Student: A tyrosine stands out on a strand near the C-terminus of our target, the Clostridium UPF0102 protein CP373A1_07090.

The target sequence is: MKNMKKLLGNHGEDIAANYYLNNGYTILDRNFLIKKGEMDLIVKKNDVIVFVEVKSRSNNSFGTPCESVTFSKQKNIKYLSKYYLTIHNLYNYYVRYDVAEIYFNYYDNSYKLNIISDAFR

The starting design, a 67-residue minibinder, is: EPVRIVRKPKPNSLAAIREDDLRDRDGRPLPFRRISLEFKPNDDGTVTATLDGILADSGAPVRVVFR

Predicted structure:
Amino acid sequence: MKNMKKLLGNHGEDIAANYYLNNGYTILDRNFLIKKGEMDLIVKKNDVIVFVEVKSRSNNSFGTPCESVTFSKQKNIKYLSKYYLTIHNLYNYYVRYDVAEIYFNYYDNSYKLNIISDAFR
Amino acid sequence: EPVRIVRKPKPNSLAAIREDDLRDRDGRPLPFRRISLEFKPNDDGTVTATLDGILADSGAPVRVVFR
């Protein structure tokens, strides 16, 4: 056990991945990492490939807004998506960018998953 | 605004409620622009799940509770 932030992030990514699996998506990749950055989750359903940014928070907040994906982060995600599609010869697919937010509430041991489909572009 | 539940969610599960579980009155899928799922554990080991969604076309809110 080396990094509590990594453990919390992995749990949130598992929750997000399960959401897409339960909705008929196939997981193409998780934690796709290259020098330019990391893509948290890549899924596919029909003719659409979705690149998912996963945000996890351990908080007690009531109504705290999720941070927007910055323009710089959006640009990097778009770069990573193009690279991924190229190296895997994934042509003729529509591309979508989603944000999955996971909030853990330790007062009642609940959690909340927000999916923002087509979050940018 | 009422939605049809076309498939029962799994009981006693932390599994997410699927968008495909919800249909309009004509049986068509409900396209959500935003969907929020909340999972609260109960004392008996079951989970109460709440879906809050915003429909893509109308912007209308949808709320469904599963116990």

How should I judge its variants?

Tutor: Compare each with the template, meaning the best design so far. Every structure and outcome here is predicted, and none is measured.

Student: Tell me what the binder's Glu19Pro and Asp20Glu, in a loop, and Phe39Gln, in its first strand, do to affinity.

Tutor: They lower predicted affinity, so the starting design stays the template. Proline stiffens the loop, glutamate lengthens an acidic side chain, and glutamine replaces an aromatic ring. Neither design has a reliable placement on the target, so contacts cannot explain the loss.

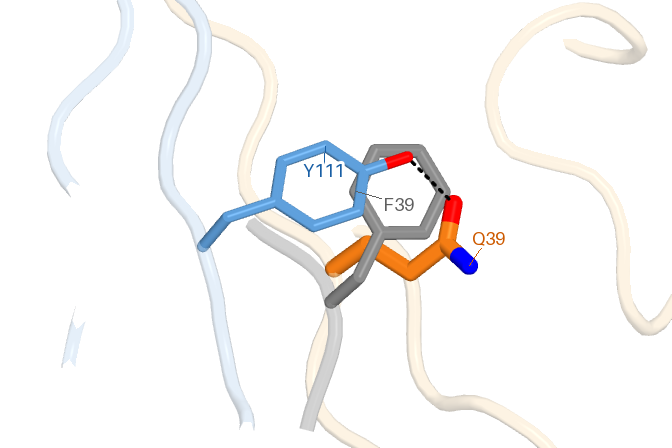
Phe39Gln near target Tyr111, with the old side chain gray, the new one orange and the target blue. Only one of the repeated predictions is pictured each time, with dashes for its possible hydrogen bonds; the text goes by what most predictions agree on, which may be fewer bonds.

Student: Can Arg34Tyr, Ser36Trp and Lys40Leu, all in the first strand, be regarded as beneficial?

Tutor: No, they are predicted to be detrimental. They remove two positive charges and add hydrophobic bulk, yet the binder still finds no definite position.

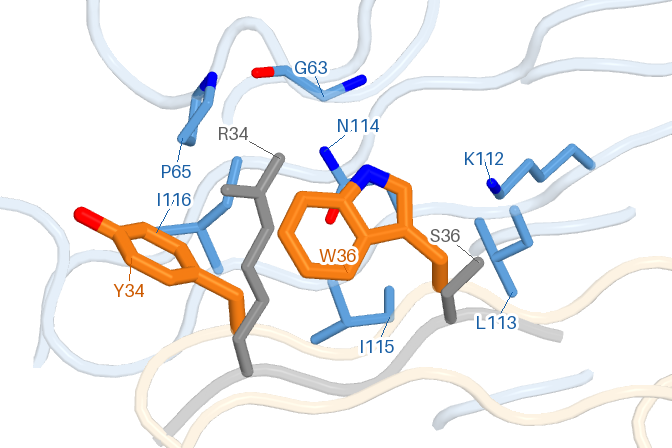
Ser36Trp and Arg34Tyr, with target residues including Lys112, Asn114 and Ile116.

Student: Do the loop substitutions Ala16Ser and Arg18Asn make this a weaker binder?

Tutor: No, predicted binding is about the same, and the template stays. Both new side chains can form hydrogen bonds, but no dependable interface emerges.

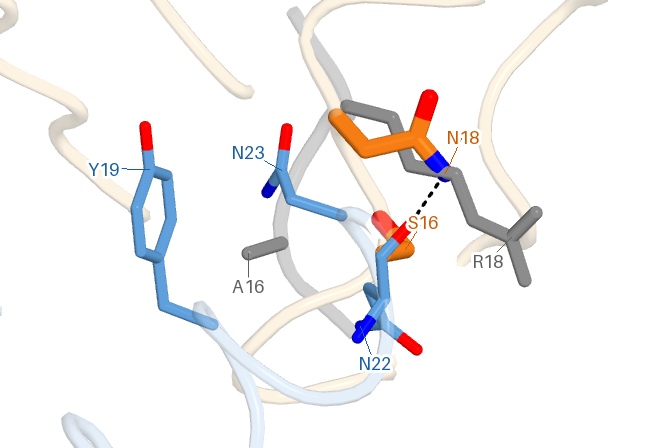
Arg18Asn and Ala16Ser near target Tyr19, Asn22 and Asn23.

Student: Do Asp20Gly in the loop and Lys40Asp in the first strand strengthen or weaken the complex?

Tutor: They weaken the modelled complex and are dropped. Glycine loosens the backbone and aspartate reverses a charge, but the placement is too uncertain to blame either.

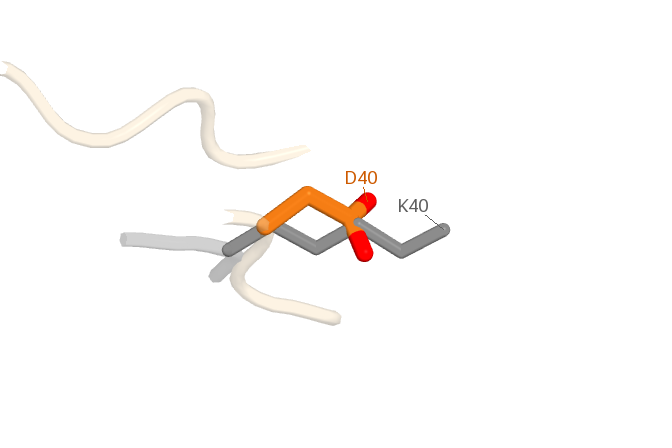
Lys40Asp, with the old binder laid onto the new pose and no target residue close enough to draw.

Student: What do Arg18Leu in the loop and Arg33Tyr and Leu37Val in the first strand do to affinity?

Tutor: They lower it in the prediction. Two arginines give way to less polar residues and a leucine is shortened, again without trustworthy contacts to interpret.

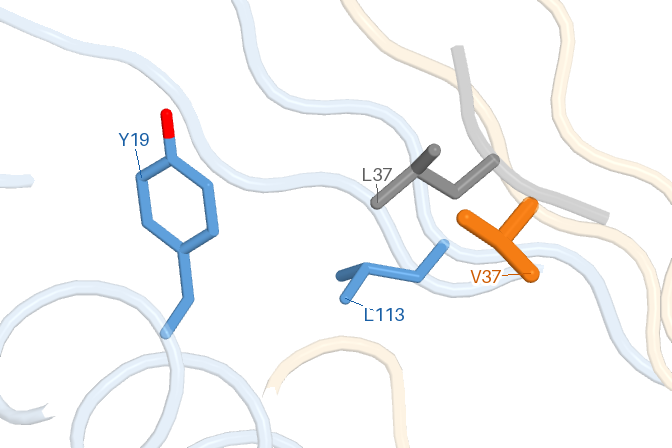
Leu37Val beside target Tyr19 and Leu113.

Student: Are Glu19Tyr in the loop and Arg34Ala and Glu38Val in the first strand beneficial for engaging the target?

Tutor: No, the computed effect is detrimental. Removing these three charged side chains leaves the binding arrangement unresolved, and the cause of the decline unknown.

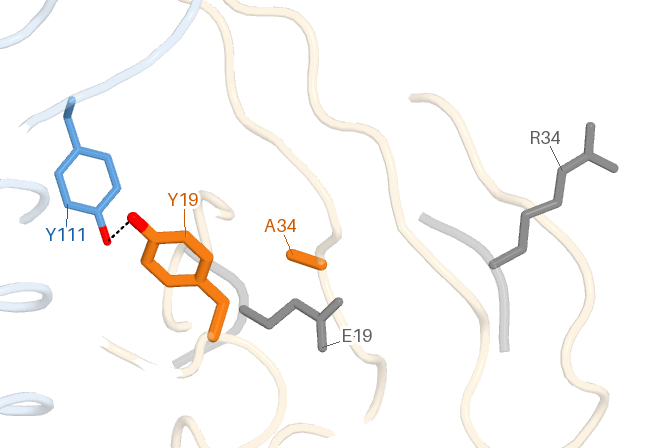
Glu19Tyr and Arg34Ala with target Tyr111, the old binder laid onto the new pose.

Student: Do Glu19Arg and Arg23Thr in the loop, with Ile35Thr in the first strand, make a weaker binder?

Tutor: Yes, it is predicted to be weaker, so we still keep the starting design. Threonine retains isoleucine's branching with less hydrophobic surface, but there is no credible interface against which to judge that.

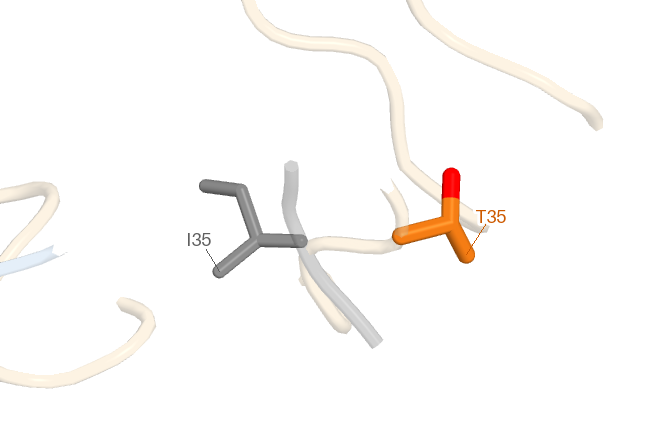
Ile35Thr, with the old binder laid onto the new pose and no target residue within drawing range.

Student: Do Ala16Ser and Glu19Pro, with Val47Thr in the second strand, strengthen or weaken the complex?

Tutor: They do neither in the prediction, and are not kept. A definite placement does appear: binder Pro19 rests against target Tyr19, and binder Ser16 grazes target Asn22, both on a target helix. Binder Thr47 makes no lasting contact. Identifiable contacts alone need not mean a better design.

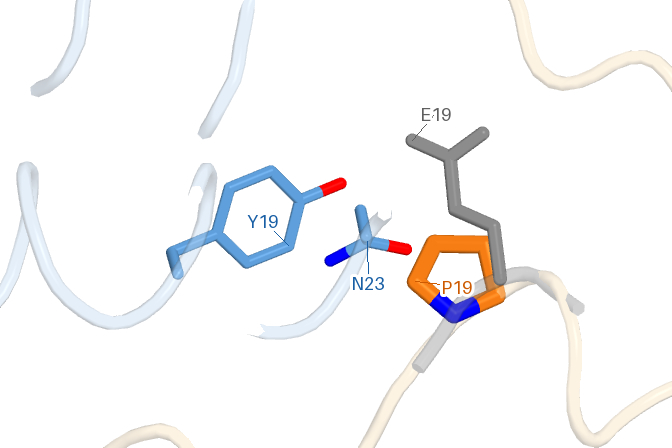
Glu19Pro beside target Tyr19 and Asn23.

Student: Tell me what Ala15Glu and Glu19Leu in the loop, with Ala49Val in the second strand, do to affinity.

Tutor: They raise predicted affinity greatly, and this variant becomes the template. Where the starting design has no settled position, binder Leu19 now lies against target Tyr19 and Asn23, its backbone hydrogen bonding to Asn23. Binder Glu15 just brushes target Asn22, and binder Val49 has no consistent contact. Leucine plausibly suits an aromatic surface better than glutamate does, but the three substitutions share the credit.

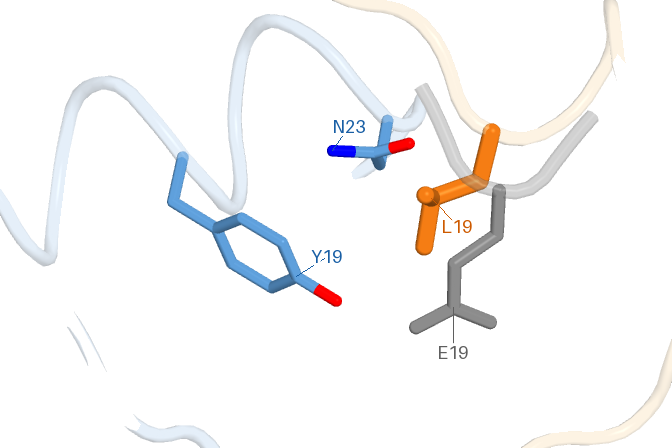
Glu19Leu beside target Tyr19 and Asn23.

Student: Can Ile35Gln, Leu37Met and Phe39His, along the first strand, be considered beneficial?

Tutor: No, they are predicted to be highly detrimental. In the template, binder Ile35, Leu37 and Phe39 form backbone hydrogen bonds with target Ile115, Leu113 and Tyr111 respectively, pairing strand with strand. Leu37 also leans on target Tyr19, and Phe39 on Tyr111, the tyrosine you mention. The variant loses any reliable placement, which suggests that backbone pairing needs support from well-fitting hydrophobic side chains.

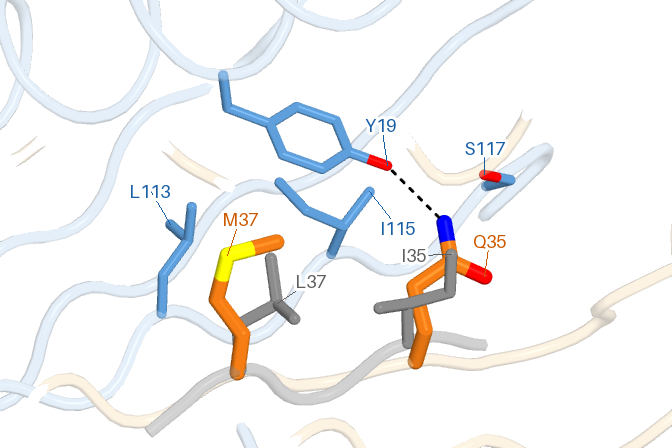
Ile35Gln and Leu37Met with target Tyr19, Leu113, Ile115 and Ser117.

Student: Do Arg34Phe, Ser36Asp and Phe39Trp, in the same strand, make this a weaker binder?

Tutor: Yes, far weaker in the prediction, with no clear docking position. In the template, binder Arg34 lies against target Ile116, and binder Ser36 hydrogen bonds to target Asn114. Aspartate cannot donate a hydrogen bond as serine can, and tryptophan may crowd target Tyr111, though neither effect is isolated.

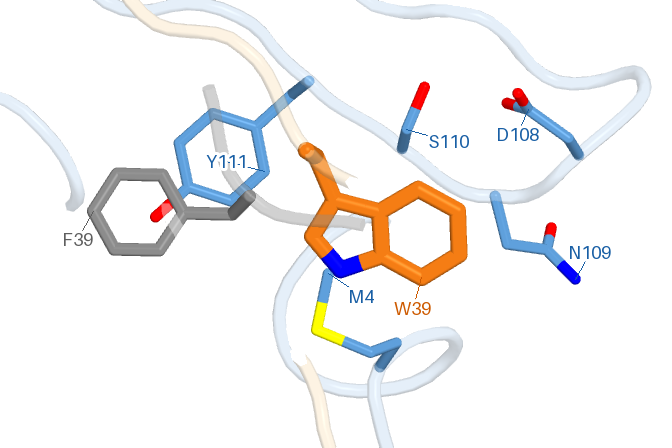
Phe39Trp laid onto the template's pose, near target Met4 and Asp108 through Tyr111.

Student: Do Glu15Asp in the loop, Arg33Pro in the first strand and Val47Leu in the second strengthen or weaken the complex?

Tutor: They weaken the predicted complex, leaving its arrangement uncertain and the template unchanged. Binder Arg33 ordinarily pairs its backbone with target Ser117. Proline lacks an amide hydrogen and restricts backbone shape, so it may disturb that pairing. The other two positions have little or no target contact, but could still contribute.

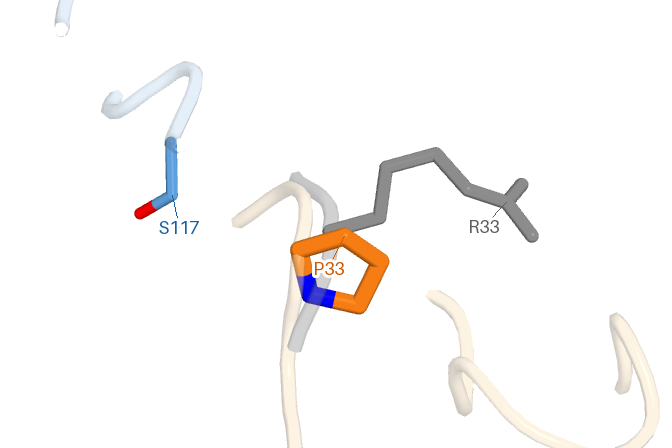
Arg33Pro beside target Ser117.

Student: What happens to affinity with Leu14Trp in the loop and Arg33Thr and Glu38Val in the first strand?

Tutor: Predicted affinity is about unchanged, so the template stays. Binder Trp14 sits against target Tyr111 as leucine does, and Thr33 keeps the backbone bond to target Ser117. Binder Val38 meets target Phe62 and Lys112, where glutamate only skims Tyr111 and Lys112. Binder Arg18 also gains a hydrogen bond to the backbone of target Asn22. These positions seem tolerant, although the added contacts bring no net gain.

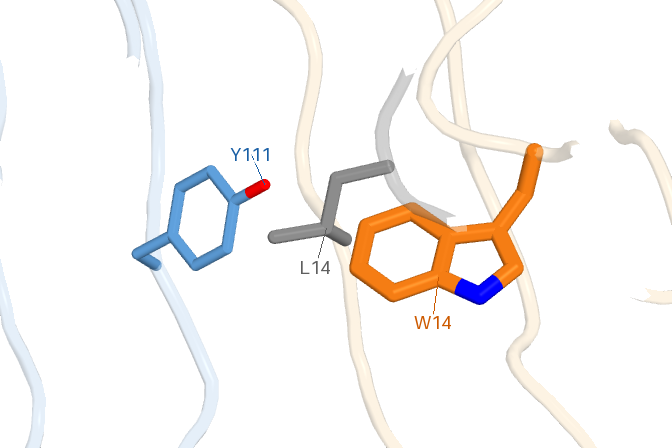
Leu14Trp beside target Tyr111, with the old binder laid onto the new pose.

Student: Are Leu14Met in the loop and Arg34Met and Phe39Asp in the first strand beneficial?

Tutor: No, they are strongly detrimental in the model, and the binder no longer settles in one place. In the template, binder Leu14 and Phe39 both touch target Tyr111, and Arg34 touches target Ile116. The methionines could offer similar packing, so a charged aspartate beside the tyrosine ring is a likely, though unproven, culprit.

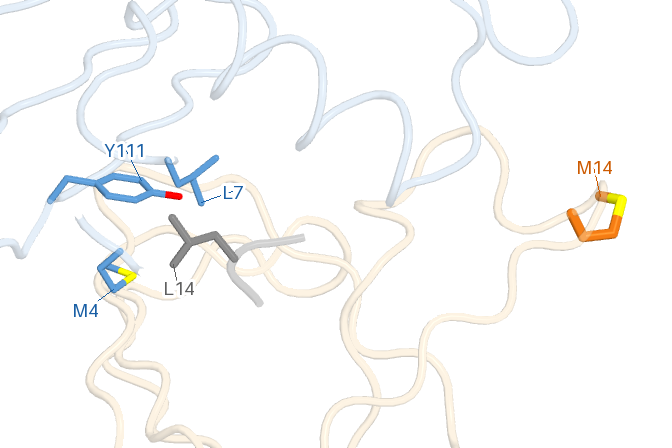
Leu14Met laid onto the template's pose, near target Met4, Leu7 and Tyr111.

Student: Do Ala16Ser in the loop and Phe39Leu in the first strand make a weaker binder?

Tutor: Yes, predicted binding is weaker, and the pair is set aside. Binder Ser16 turns a glancing contact with target Asn22 into a hydrogen bond, while Leu39 keeps both the backbone bond and the packing with target Tyr111. The contacts do not explain this loss.

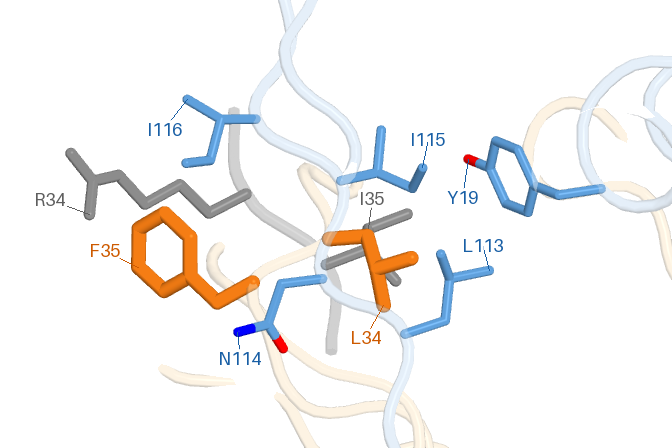
Ile35Phe and Arg34Leu laid onto the template's pose, near target Tyr19 and Leu113 through Ile116.

Student: And do Ser13Asp in the loop, with Arg34Leu and Ile35Phe in the first strand, strengthen or weaken the complex?

Tutor: They weaken the modelled complex greatly, and its defined arrangement disappears. In the template, binder Ser13 has no regular target contact, while Arg34 meets target Ile116 and Ile35 pairs with target Ile115. Phenylalanine may be too bulky there, but the other substitutions could also matter.

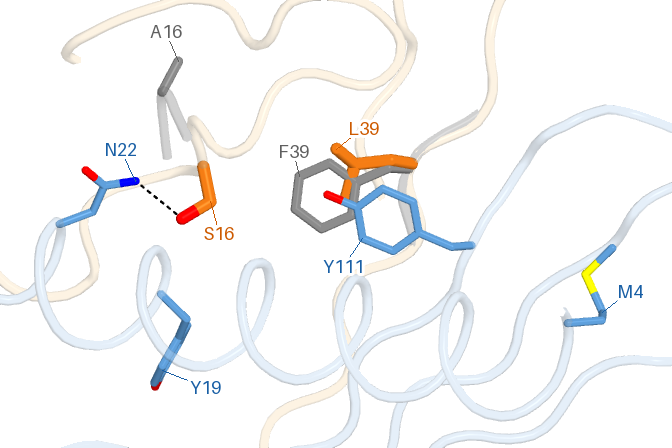
Phe39Leu and Ala16Ser with target Met4, Tyr19, Asn22 and Tyr111.

Student: Tell me what Leu14Val in the loop, with Phe39Leu and Lys40Arg in the first strand, does to affinity.

Tutor: Together they raise predicted affinity greatly, giving a new template. Binder Val14 keeps the packing against target Tyr111, adds a backbone hydrogen bond to it, and reaches target Leu113. Leu39 preserves phenylalanine's contacts. Arg40 still lies against target Ser110 and adds a salt bridge with target Asp108, perhaps through its longer reach. Binder Glu15 now nestles against target Ile15, Asn18 and Tyr19, while binder Leu19 loses its packing on that helix. Phe39Leu appears in both a loss and a gain, so its own contribution is unclear.

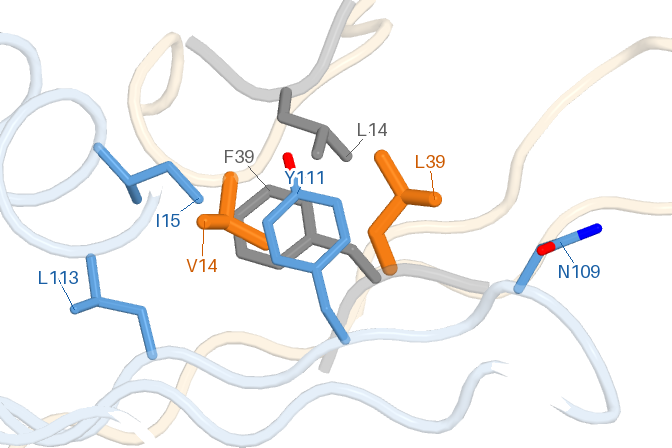
Leu14Val and Phe39Leu with target Ile15, Asn109, Tyr111 and Leu113, the old binder laid onto the new pose.

Student: Can Pro9Ala in the loop and Val47Pro in the second strand be regarded as beneficial?

Tutor: Yes, they are predicted to be beneficial, and both are kept. Neither position contacts the target consistently, before or after, but binder Ile35 gains packing against target Tyr19 and Ile115. The effect may be indirect, through a change in the binder's shape.

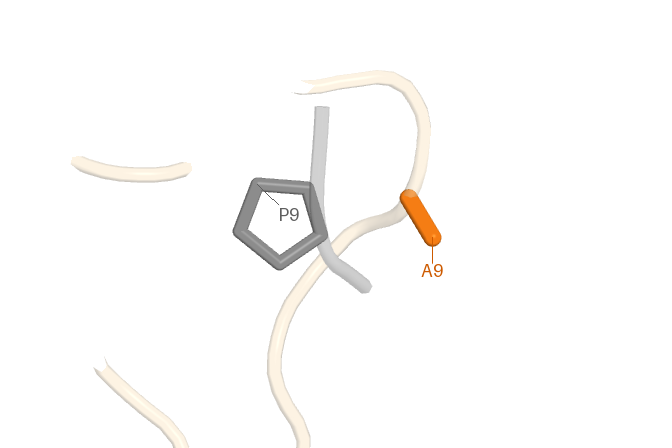
Pro9Ala, with no target residue close enough to draw.

Student: Which design is best overall?

Tutor: That last variant, which is predicted to be far better than the start. It carries Pro9Ala, Leu14Val, Ala15Glu, Glu19Leu, Phe39Leu, Lys40Arg, Val47Pro and Ala49Val.

Its sequence is: EPVRIVRKAKPNSVEAIRLDDLRDRDGRPLPFRRISLELRPNDDGTPTVTLDGILADSGAPVRVVFR

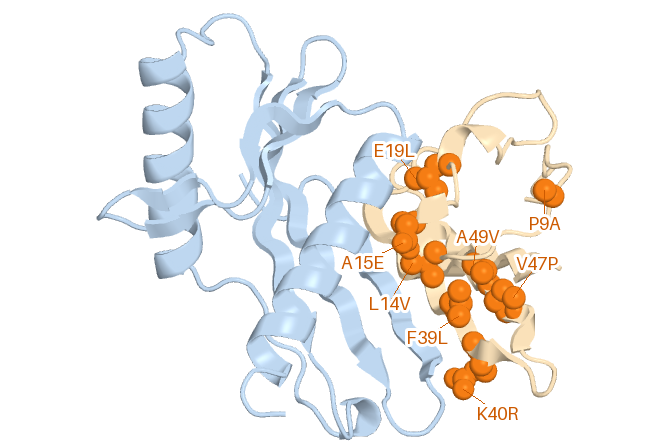
The whole final complex, with the target pale blue, the binder pale orange and side chains that differ from the start as orange spheres.

Student: So what does this target want from a binder?

Tutor: The predictions favor a strand that pairs with the target's, through backbone bonds from binder positions 33, 35, 37 and 39 to target Ser117, Ile115, Leu113 and Tyr111. They favor medium-sized hydrophobic side chains at binder 35, 37 and 39, covering target Tyr19, Ile115 and Tyr111, alongside serine at 36 for target Asn114 and arginine at 40 for target Asp108. In the favored binder loop, Val14 and Glu15 fit against target Tyr111 and the helix, while the backbones of Glu15, Ile17 and Leu19 hydrogen bond to target Asn22 or Asn23.

They disfavor variants with polar residues or tryptophan at binder 39, proline at 33, or replacements for Arg34, Ile35, Ser36 or Leu37. Every substitution comes with others, so each preference remains an inference.